Binding an acidic surface with an antibody Fv

A surface that mixes carboxylates with exposed leucines and prolines poses a double problem: a binder must cover the nonpolar groups without stranding the charges, which are costly to remove from water. The target here, a biopterin-dependent aromatic amino acid hydroxylase family profile domain-containing protein from Nitrobacteraceae, presented such a surface, largely on loops.

Target sequence: MADNPFAEFSLERAIGLRWTLRDIQADRLELSPVSDEDLRVLVELGLIELHDDGPELTPSGAAVLSG

Starting Fv: VH: QVQLVQSGAEVKKPGSSVKVSCKASGGSISKRAISWVRQAPGQGLEWMGWISQKNGTTNYAQKFQGRVIITADESSNTAYMELNSLKSEDTAVYYCAKRQWIYYRDDGLSVALQFGIWGQGTMVTVSS VL: DIVLTQTPLSLPVSLGDQASISCRSSQSLVNSVGETELHWYLQKPGQSPKLLIYKVSNRFSGVPDRFSGSGSGTDFTLKISRVEAEDLGVYFCSQRVQGTFMTFGAGTKLELK

Folding the sequences together gives this model.
């Protein structure tokens, strides 16, 4: 959980994925679109889960943003 | 499963106002935008406006700006659309609609936030 | 304002026919993350509209595979490979590329000859 989950990605890609996590945390996706690829990657990394009310951060996903 | 139930049909005189309610069940309206769409008899769909539940911000189609007021009451889990200065051309079925998250996993992940949840419609008739 | 123009406005068919409905947009429907915000709804008589296809080509849950969507940018097509009686009604394309405002095409009525 303390590891960098984005270590395999370029700096630019990692920044984009963190921004997507912030948009999910702030519940901004109704106005700020997010790509299917971002969501797929974040689900595969265990950083978000897909719920009836939309994507939500897992505890691991929230930890990424608080560090 | 969220359902949207609208108030009953109304008959109104020109110059009056109508306020249609849209009550959600099986989920809260506080996190979700509610849109209003109308359809005159034999005509197409016409988007009227939207309220963001998060901060109460409204956006109205230009045609209805100044005549429509869209509100929400979190305590009753109900959204409202009020249309003022009614004319015979306002005779229509009025729908509330809510976007739902759609997840499709057949070949990767496809995600959408689209109007999959609609109220049953409220007929408003404006006649002398 | 984004205008969606549907053709034809009326499409008489026999059951078993292939049907093709066009939707053209006055502007690109590609949003800021490269997703295309063109969607299709079916409204059967006396019913609320139902989502049919989202983001050009993705069938909503329960929609039969005889429905297919295609297109890009400003030109989009909905096809029904073999029309069945339950497919009759009015088809609308719609867009929400800017997030707050949406528009609908005028509709295409699929009806029996």
């Amino acid at each position: 959980m303390a590891d960098n989950p984005f270590a395999e990605f370029s700096l630019e890609r990692a920044i984009g994925l963190r921004w997507t996590l912030r948009d999910i945390q702030a519940d901004r996706l109704e106005l700020s679109p997010v790509s299917d690829e971002d969501l797929r990657v974040l689900v595969e990394l265990g950083l978000i889960e897909l719920h009836d009310d939309g994507p939500e951060l897992t505890p691991s996903g929230a930890a990424v943003l608080s560090g | 499963q969220v359902q949207l139930v609208q108030s009953g049909a109304e008959v109104k005189k020109p110059g009056s106002s109508v306020k249609v309610s849209c009550k959600a069940s099986g989920g809260s309206i506080s996190k979700r935008a509610i849109s209003w769409v109308r359809q005159a008899p034999g005509q197409g769909l016409e988007w009227m406006g939207w309220i963001s539940q998060k901060n109460g911000t409204t956006n109205y189609a230009q045609k209805f700006q100044g005549r429509v007021i869209i509100t929400a009451d979190e305590s009753s889990n109900t959204a409202y659309m009020e249309l003022n200065s009614l004319k015979s051309e306002d005779t229509a079925v009025y729908y509330c609609a809510k976007r739902q998250w759609i997840y499709y996993r057949d070949d990767g992940l496809s995600v959408a936030l689209q109007f999959g949840i609609w109220g049953q419609g409220t007929m408003v008739t404006v006649s002398s | 304002d984004i205008v969606l123009t549907q053709t034809p406005l009326s499409l008489p068919v026999s059951l078993g026919d292939q049907a093709s409905i066009s939707c053209r947009s006055s502007q690109s429907l590609v949003n800021s993350v490269g997703e295309t915000e063109l969607h299709w709804y079916l409204q059967k008589p006396g019913q609320s509209p139902k989502l049919l296809i989202y983001k050009v080509s993705n069938r909503f849950s329960g929609v039969p595979d005889r429905f297919s969507g295609s297109g890009s940018g400003t030109d989009f097509t909905l096809k029904i490979s073999r029309v069945e009686a339950e497919d009759l009604g009015v088809y609308f394309c719609s867009q929400r590329v800017q997030g707050t405002f949406m528009t609908f095409g005028a509709g295409t009525k699929l009806e029996l000859k």

Binder residues are marked HC (heavy chain) or LC (light chain), unmarked residues belong to the target, and numbering is sequential along each chain. All structures and binding outcomes were computed, and none was measured.

(1) Arginine in place of HC Lys31, glutamate in place of HC Arg32 and isoleucine in place of HC Leu113 were predicted to be detrimental to binding, relative to the starting parent sequence. HC Arg32 had formed a salt bridge with Asp53, so glutamate may have introduced repulsion. The mutant could not be placed reliably on the target, leaving this explanation uncertain.

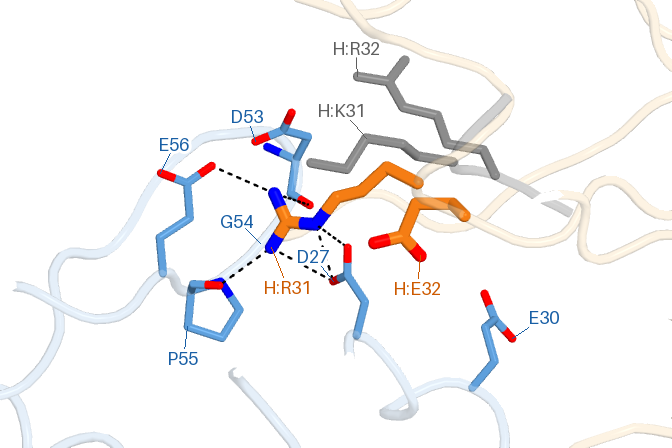
Arginine in place of HC Lys31 and glutamate in place of HC Arg32, near Asp27, Glu30 and Asp53, with old side chains gray, new ones orange and target residues blue. Here and below, any dashes link polar atoms that lie close in one sampled model; the text counts only contacts that most of the models share.

(2) With proline in place of HC Arg99, leucine in place of HC Trp101 and histidine in place of HC Leu109, predicted binding was far lower. The arginine had paired with Glu30, the tryptophan had covered Leu29 and Asp53 through Pro55, and the leucine had rested against Leu39, Arg40 and Leu50. No dependable structure emerged, perhaps because three anchors of CDR-H3 were disturbed together.

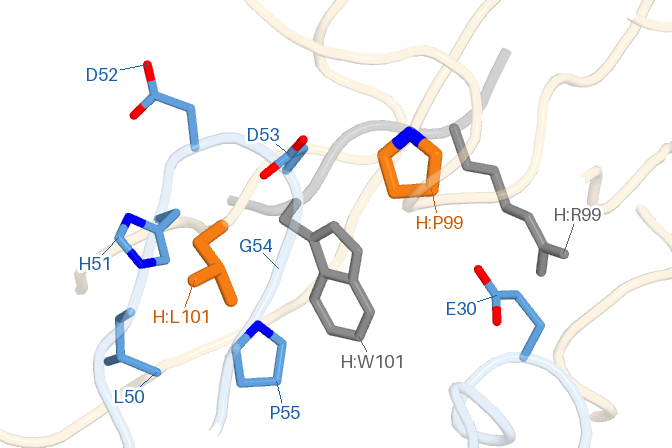
Leucine in place of HC Trp101 and proline in place of HC Arg99, with Glu30 and Leu50 through Pro55.

(3) Leucine in place of HC Tyr103, isoleucine in place of HC Val111 and lysine in place of HC Leu113 were predicted to leave binding about unchanged. The binder shifted, and the tyrosine's contacts with Leu50 and His51 disappeared. In possible compensation, the isoleucine reached Arg40 and Leu50, while the lysine paired with Asp36 and bonded to the Val34 backbone. The parent sequence was kept.

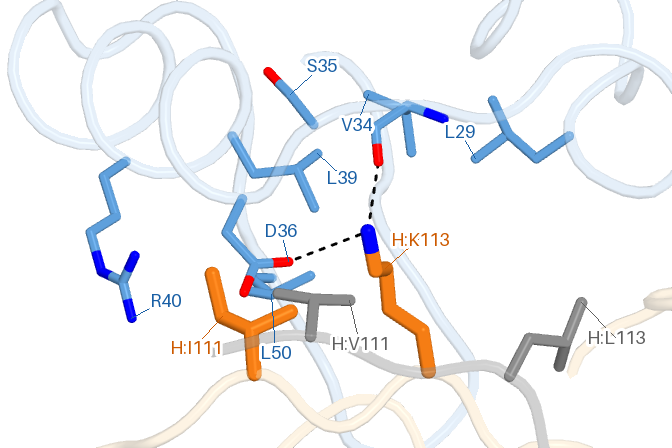
Isoleucine in place of HC Val111 and lysine in place of HC Leu113, with Val34, Asp36, Leu39 and Leu50.

(4) Tryptophan in place of HC Tyr103, methionine in place of HC Leu113 and isoleucine in place of LC Val33 were expected to impair binding. The indole kept the hydrogen bond to His51 but leaned toward Gly54 and Pro55, and the other two positions kept their partners. Elsewhere, HC Ala33 lost its backbone bond to Glu30 and HC Trp50 left Leu31, suggesting that the added bulk disturbed the fit.

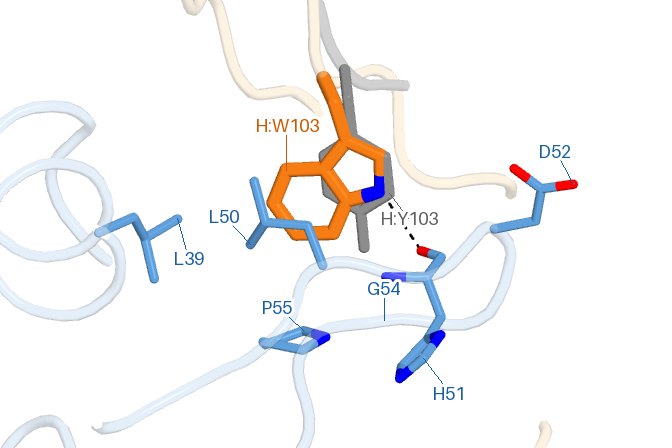
Tryptophan in place of HC Tyr103, with Leu50, His51, Gly54 and Pro55.

(5) For glutamine in place of HC Asn55, computed binding was steady. The longer amide bonded to the Asp27 backbone and lay against Leu31, where asparagine had made no lasting contact. Ordering a flexible side chain may have offset these gains, and the substitution was not retained.

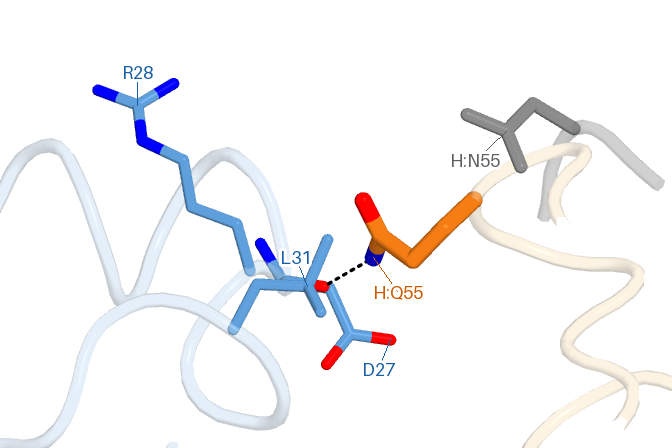
Glutamine in place of HC Asn55, near Asp27 and Leu31, with the old binder superimposed on the new pose.

(6) Phenylalanine in place of LC Val33 and asparagine in place of LC Arg96 were predicted to give an equivalent binder, and were not kept. The ring covered the same Pro33 to Ser35 stretch as valine, and the arginine had only grazed Glu30. HC Arg99 exchanged its salt bridge with Glu30 for a bond to that residue's backbone.

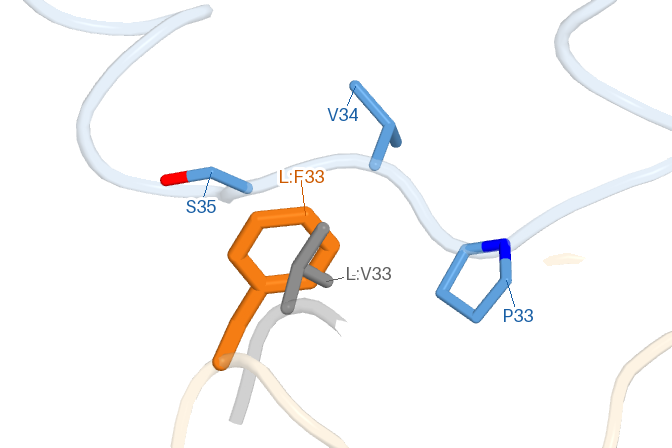
Phenylalanine in place of LC Val33, with Pro33, Val34 and Ser35.

(7) Glycine in place of HC Asp107 and asparagine in place of HC Ser110 were modelled as detrimental to binding. Before and after, the first position made no lasting contact and the second only brushed Asp36. The contacts did not explain the loss, although glycine may have loosened the loop.

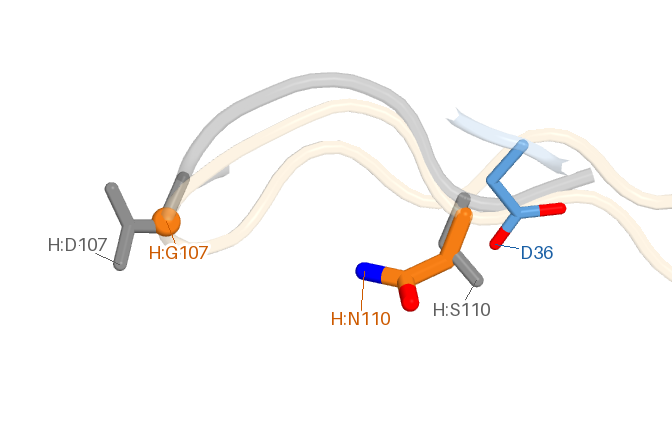
Asparagine in place of HC Ser110 and glycine in place of HC Asp107, with Asp36.

(8) For aspartate in place of HC Arg105, predicted binding was lower. A marginal contact with Leu50 vanished, as did the HC Ala33 bond to Glu30 and the packing of HC Leu109 against Leu39. The charge reversal plausibly weakened attraction to this acidic surface.

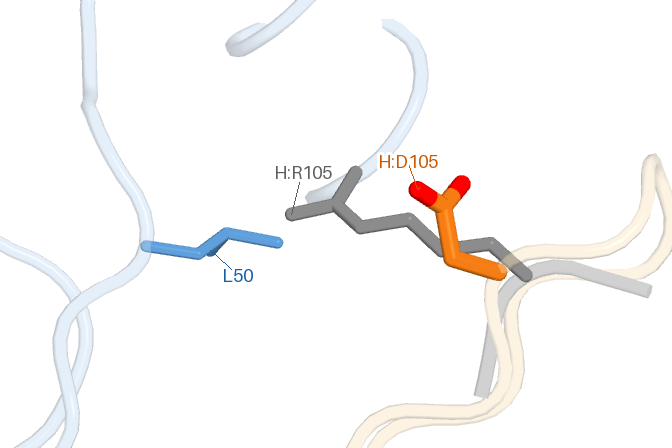
Aspartate in place of HC Arg105, with Leu50.

(9) Asparagine in place of HC Arg32, valine in place of HC Trp101 and leucine in place of HC Arg105 were predicted to make a poorer binder. The salt bridge to Asp53 was lost. Valine still touched Asp53 and Gly54, but lacked tryptophan's reach to Leu29 and Pro55 and its bond to the Asp53 backbone. Reduced packing, reduced positive charge or both could have been responsible.

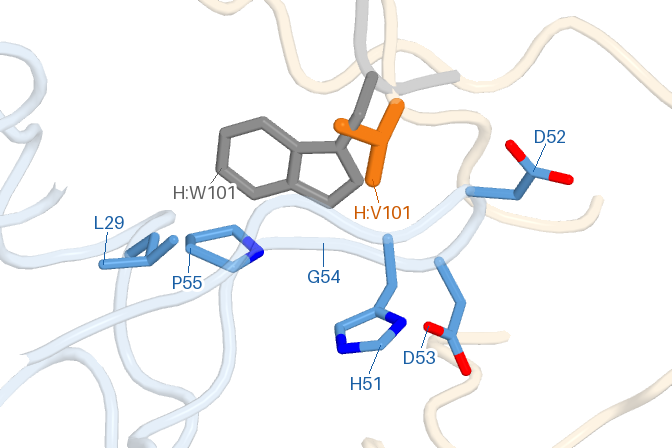
Valine in place of HC Trp101, with Leu29 and His51 through Pro55.

(10) Histidine in place of HC Arg32 and leucine in place of HC Ser52 were predicted to be beneficial for binding. Histidine gave up the salt bridge but lay against Asp53 and Glu30, hydrogen bonding to the latter. Leucine covered Glu30 and Leu31, where serine had made no stable contact. A closer fit around this target loop probably helped, though neither substitution was tested alone. Both entered the parent sequence.

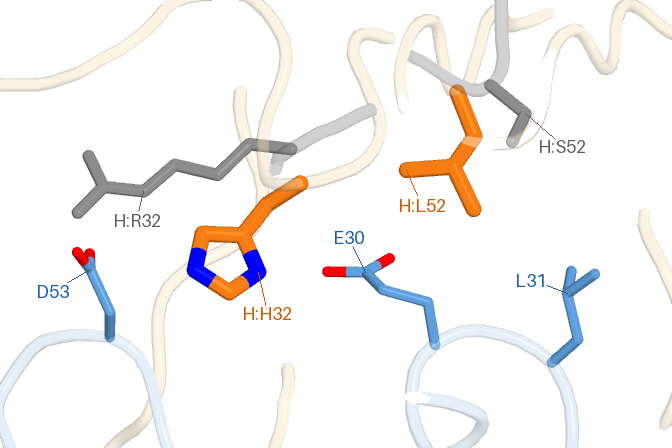
Histidine in place of HC Arg32 and leucine in place of HC Ser52, with Glu30, Leu31 and Asp53.

(11) With glutamine in place of HC Asn55 and valine in place of HC Trp101, computed binding was lower than for the new parent sequence. Glutamine again reached Asp27 and Leu31, while valine again forfeited Leu29, Pro55 and the bond to Asp53. Since glutamine alone had been neutral in the earlier background, loss of the indole was the likelier cause.

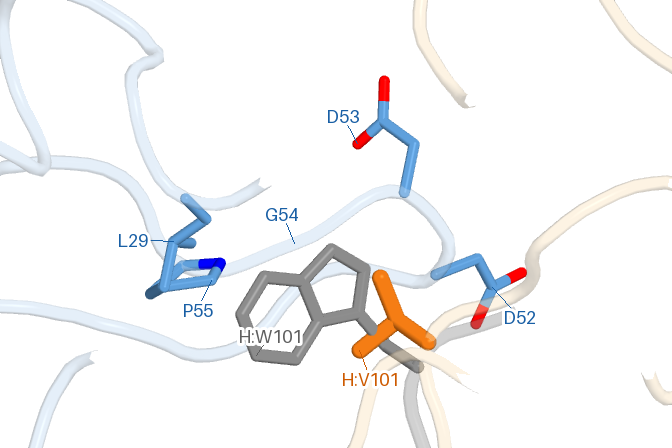
Valine in place of HC Trp101, with Leu29 and Asp52 through Pro55.

(12) Asparagine in place of HC Tyr104 was predicted to yield a better binder, and was carried forward. Neither residue contacted the target consistently, and HC His32 ceased packing against Asp53. The contacts therefore offered no explanation, though the loop's conformational preferences may have changed.

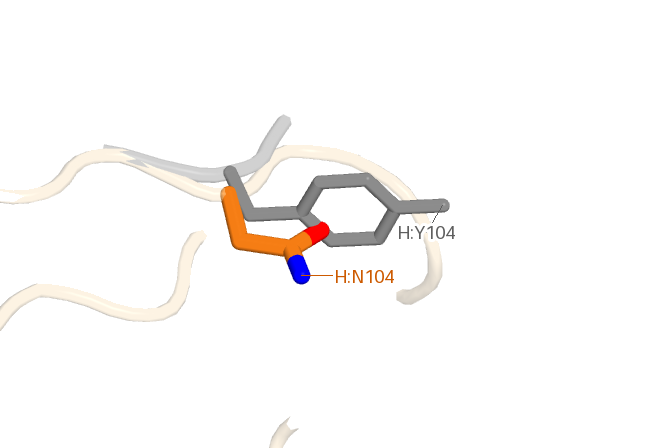
Asparagine in place of HC Tyr104, with no target residue near enough to draw.

(13) Serine in place of HC His32, proline in place of HC Val111 and methionine in place of HC Leu113 were expected to weaken binding. Serine lost histidine's hydrogen bond to Glu30, and proline, which has no amide hydrogen, lost the backbone bond to Asp36. Methionine added contact with Leu29, but HC Leu52 left Leu31. Depriving two carboxylates of partners may have outweighed the new packing.

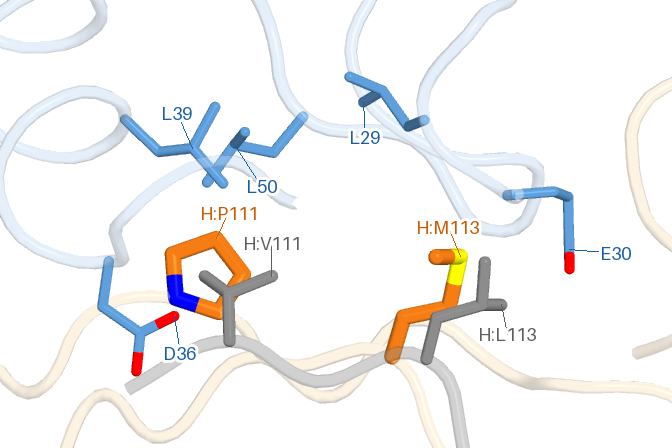
Proline in place of HC Val111 and methionine in place of HC Leu113, with Leu29, Glu30, Asp36 and Leu39.

(14) For arginine in place of HC Ser110 and leucine in place of LC Gln98, predicted binding held steady. Arginine, like serine, only skimmed Asp36 and formed no salt bridge. Leucine lost glutamine's contact with Pro33 and its bond to the Leu31 backbone, which apparently mattered little. Neither substitution was adopted.

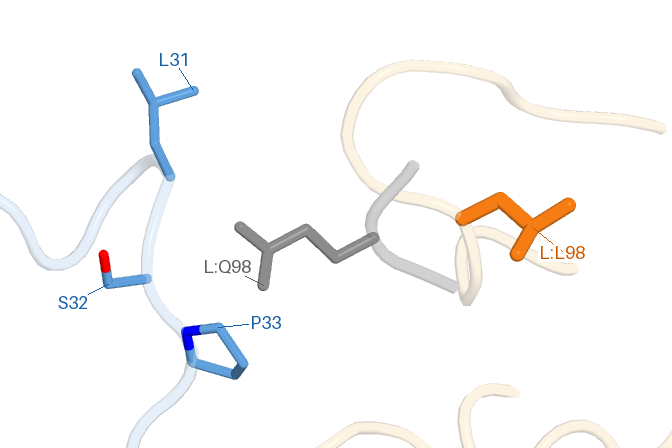
Leucine in place of LC Gln98, with the target's Leu31, Ser32 and Pro33.

(15) Phenylalanine in place of HC Tyr103, valine in place of HC Leu113 and tyrosine in place of LC Ser32 were predicted to make a far poorer binder. Phenylalanine stayed against Leu50 but, lacking a hydroxyl, lost the bond to the His51 backbone. Valine fell short of Glu30, while the new tyrosine met Pro33. Mutant 3 had tolerated similar losses, perhaps through its compensating contacts, so no single substitution could be blamed.

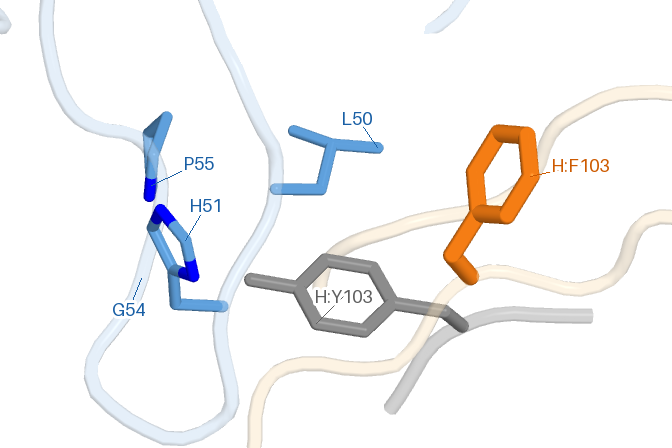
Phenylalanine in place of HC Tyr103, with Leu50, His51, Gly54 and Pro55.

(16) Tyrosine in place of HC Leu113 was modelled as neutral for binding, and was not kept. It preserved packing against Glu30 and added a hydrogen bond there. However, HC His32 stopped packing against Glu30 and HC Trp101 lost its bond to Asp53, so the changes may have cancelled.

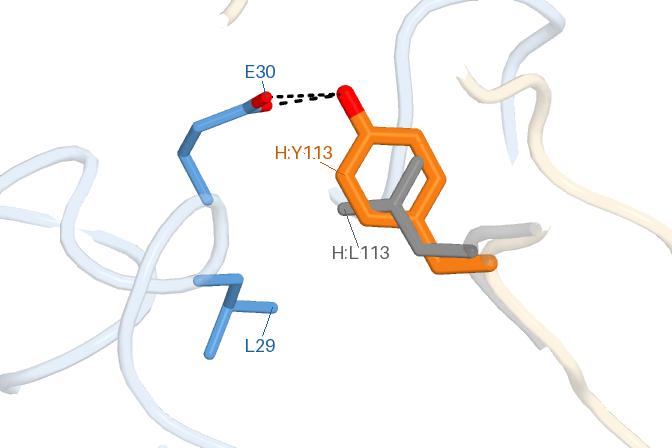
Tyrosine in place of HC Leu113, with Leu29 and Glu30.

(17) With glutamine in place of HC Arg99, threonine in place of HC Ser110 and proline in place of LC Thr100, predicted binding was higher. Glutamine replaced the salt bridge to Glu30 with a hydrogen bond, while HC Lys54 took over the charge pairing and HC His32 bonded to Asp53. The other two positions remained at most marginal contacts. The rearranged polar network or stiffer loops may have helped, and all three substitutions were retained.

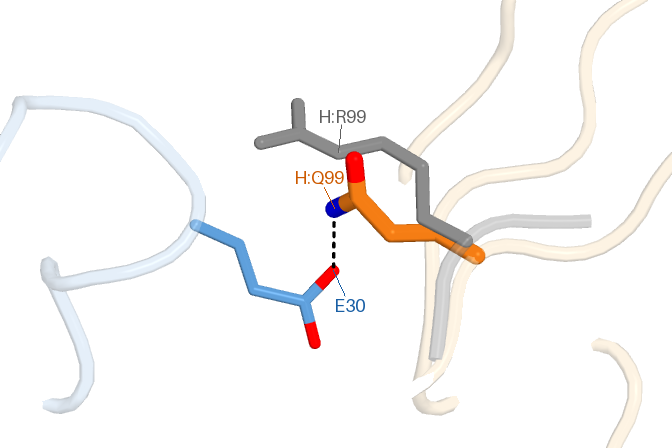
Glutamine in place of HC Arg99, with Glu30.

Mutant 17 was the best design, predicted to bind far better than the start. It carried HC His32, HC Leu52, HC Gln99, HC Asn104, HC Thr110 and LC Pro100.

Final sequence: VH: QVQLVQSGAEVKKPGSSVKVSCKASGGSISKHAISWVRQAPGQGLEWMGWILQKNGTTNYAQKFQGRVIITADESSNTAYMELNSLKSEDTAVYYCAKQQWIYNRDDGLTVALQFGIWGQGTMVTVSS VL: DIVLTQTPLSLPVSLGDQASISCRSSQSLVNSVGETELHWYLQKPGQSPKLLIYKVSNRFSGVPDRFSGSGSGTDFTLKISRVEAEDLGVYFCSQRVQGPFMTFGAGTKLELK

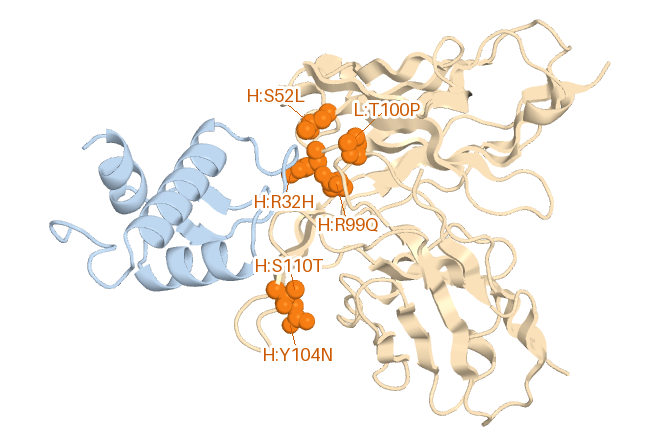
The final complex, with the target pale blue, the binder pale orange and side chains that differ from the start as orange spheres.

The predictions favored a nonpolar core supplied by CDR-H3: a large aromatic at HC 101 spanning Leu29 and Asp53 through Pro55, tyrosine at HC 103 against Leu50 and His51, and aliphatic residues at HC 109 and HC 111 against Leu39. Leucine at HC 52 covered Glu30 and Leu31, while HC 113 and LC 33 tolerated more than one kind of side chain.

Around this core, the favored design gave the carboxylates partners, both neutral and charged. HC His32 and HC Gln99 bonded to Glu30, HC Lys54 paired with Asp27 and Glu30, HC Lys31 with Asp53, and LC Lys55 with Asp36. The predictions disfavored aspartate at HC 105 and, in combined substitutions, glutamate or serine at HC 32, smaller residues at HC 101, and proline at HC 99 or HC 111. An extra hydrogen bond alone, at HC 55 or HC 113, brought no predicted gain.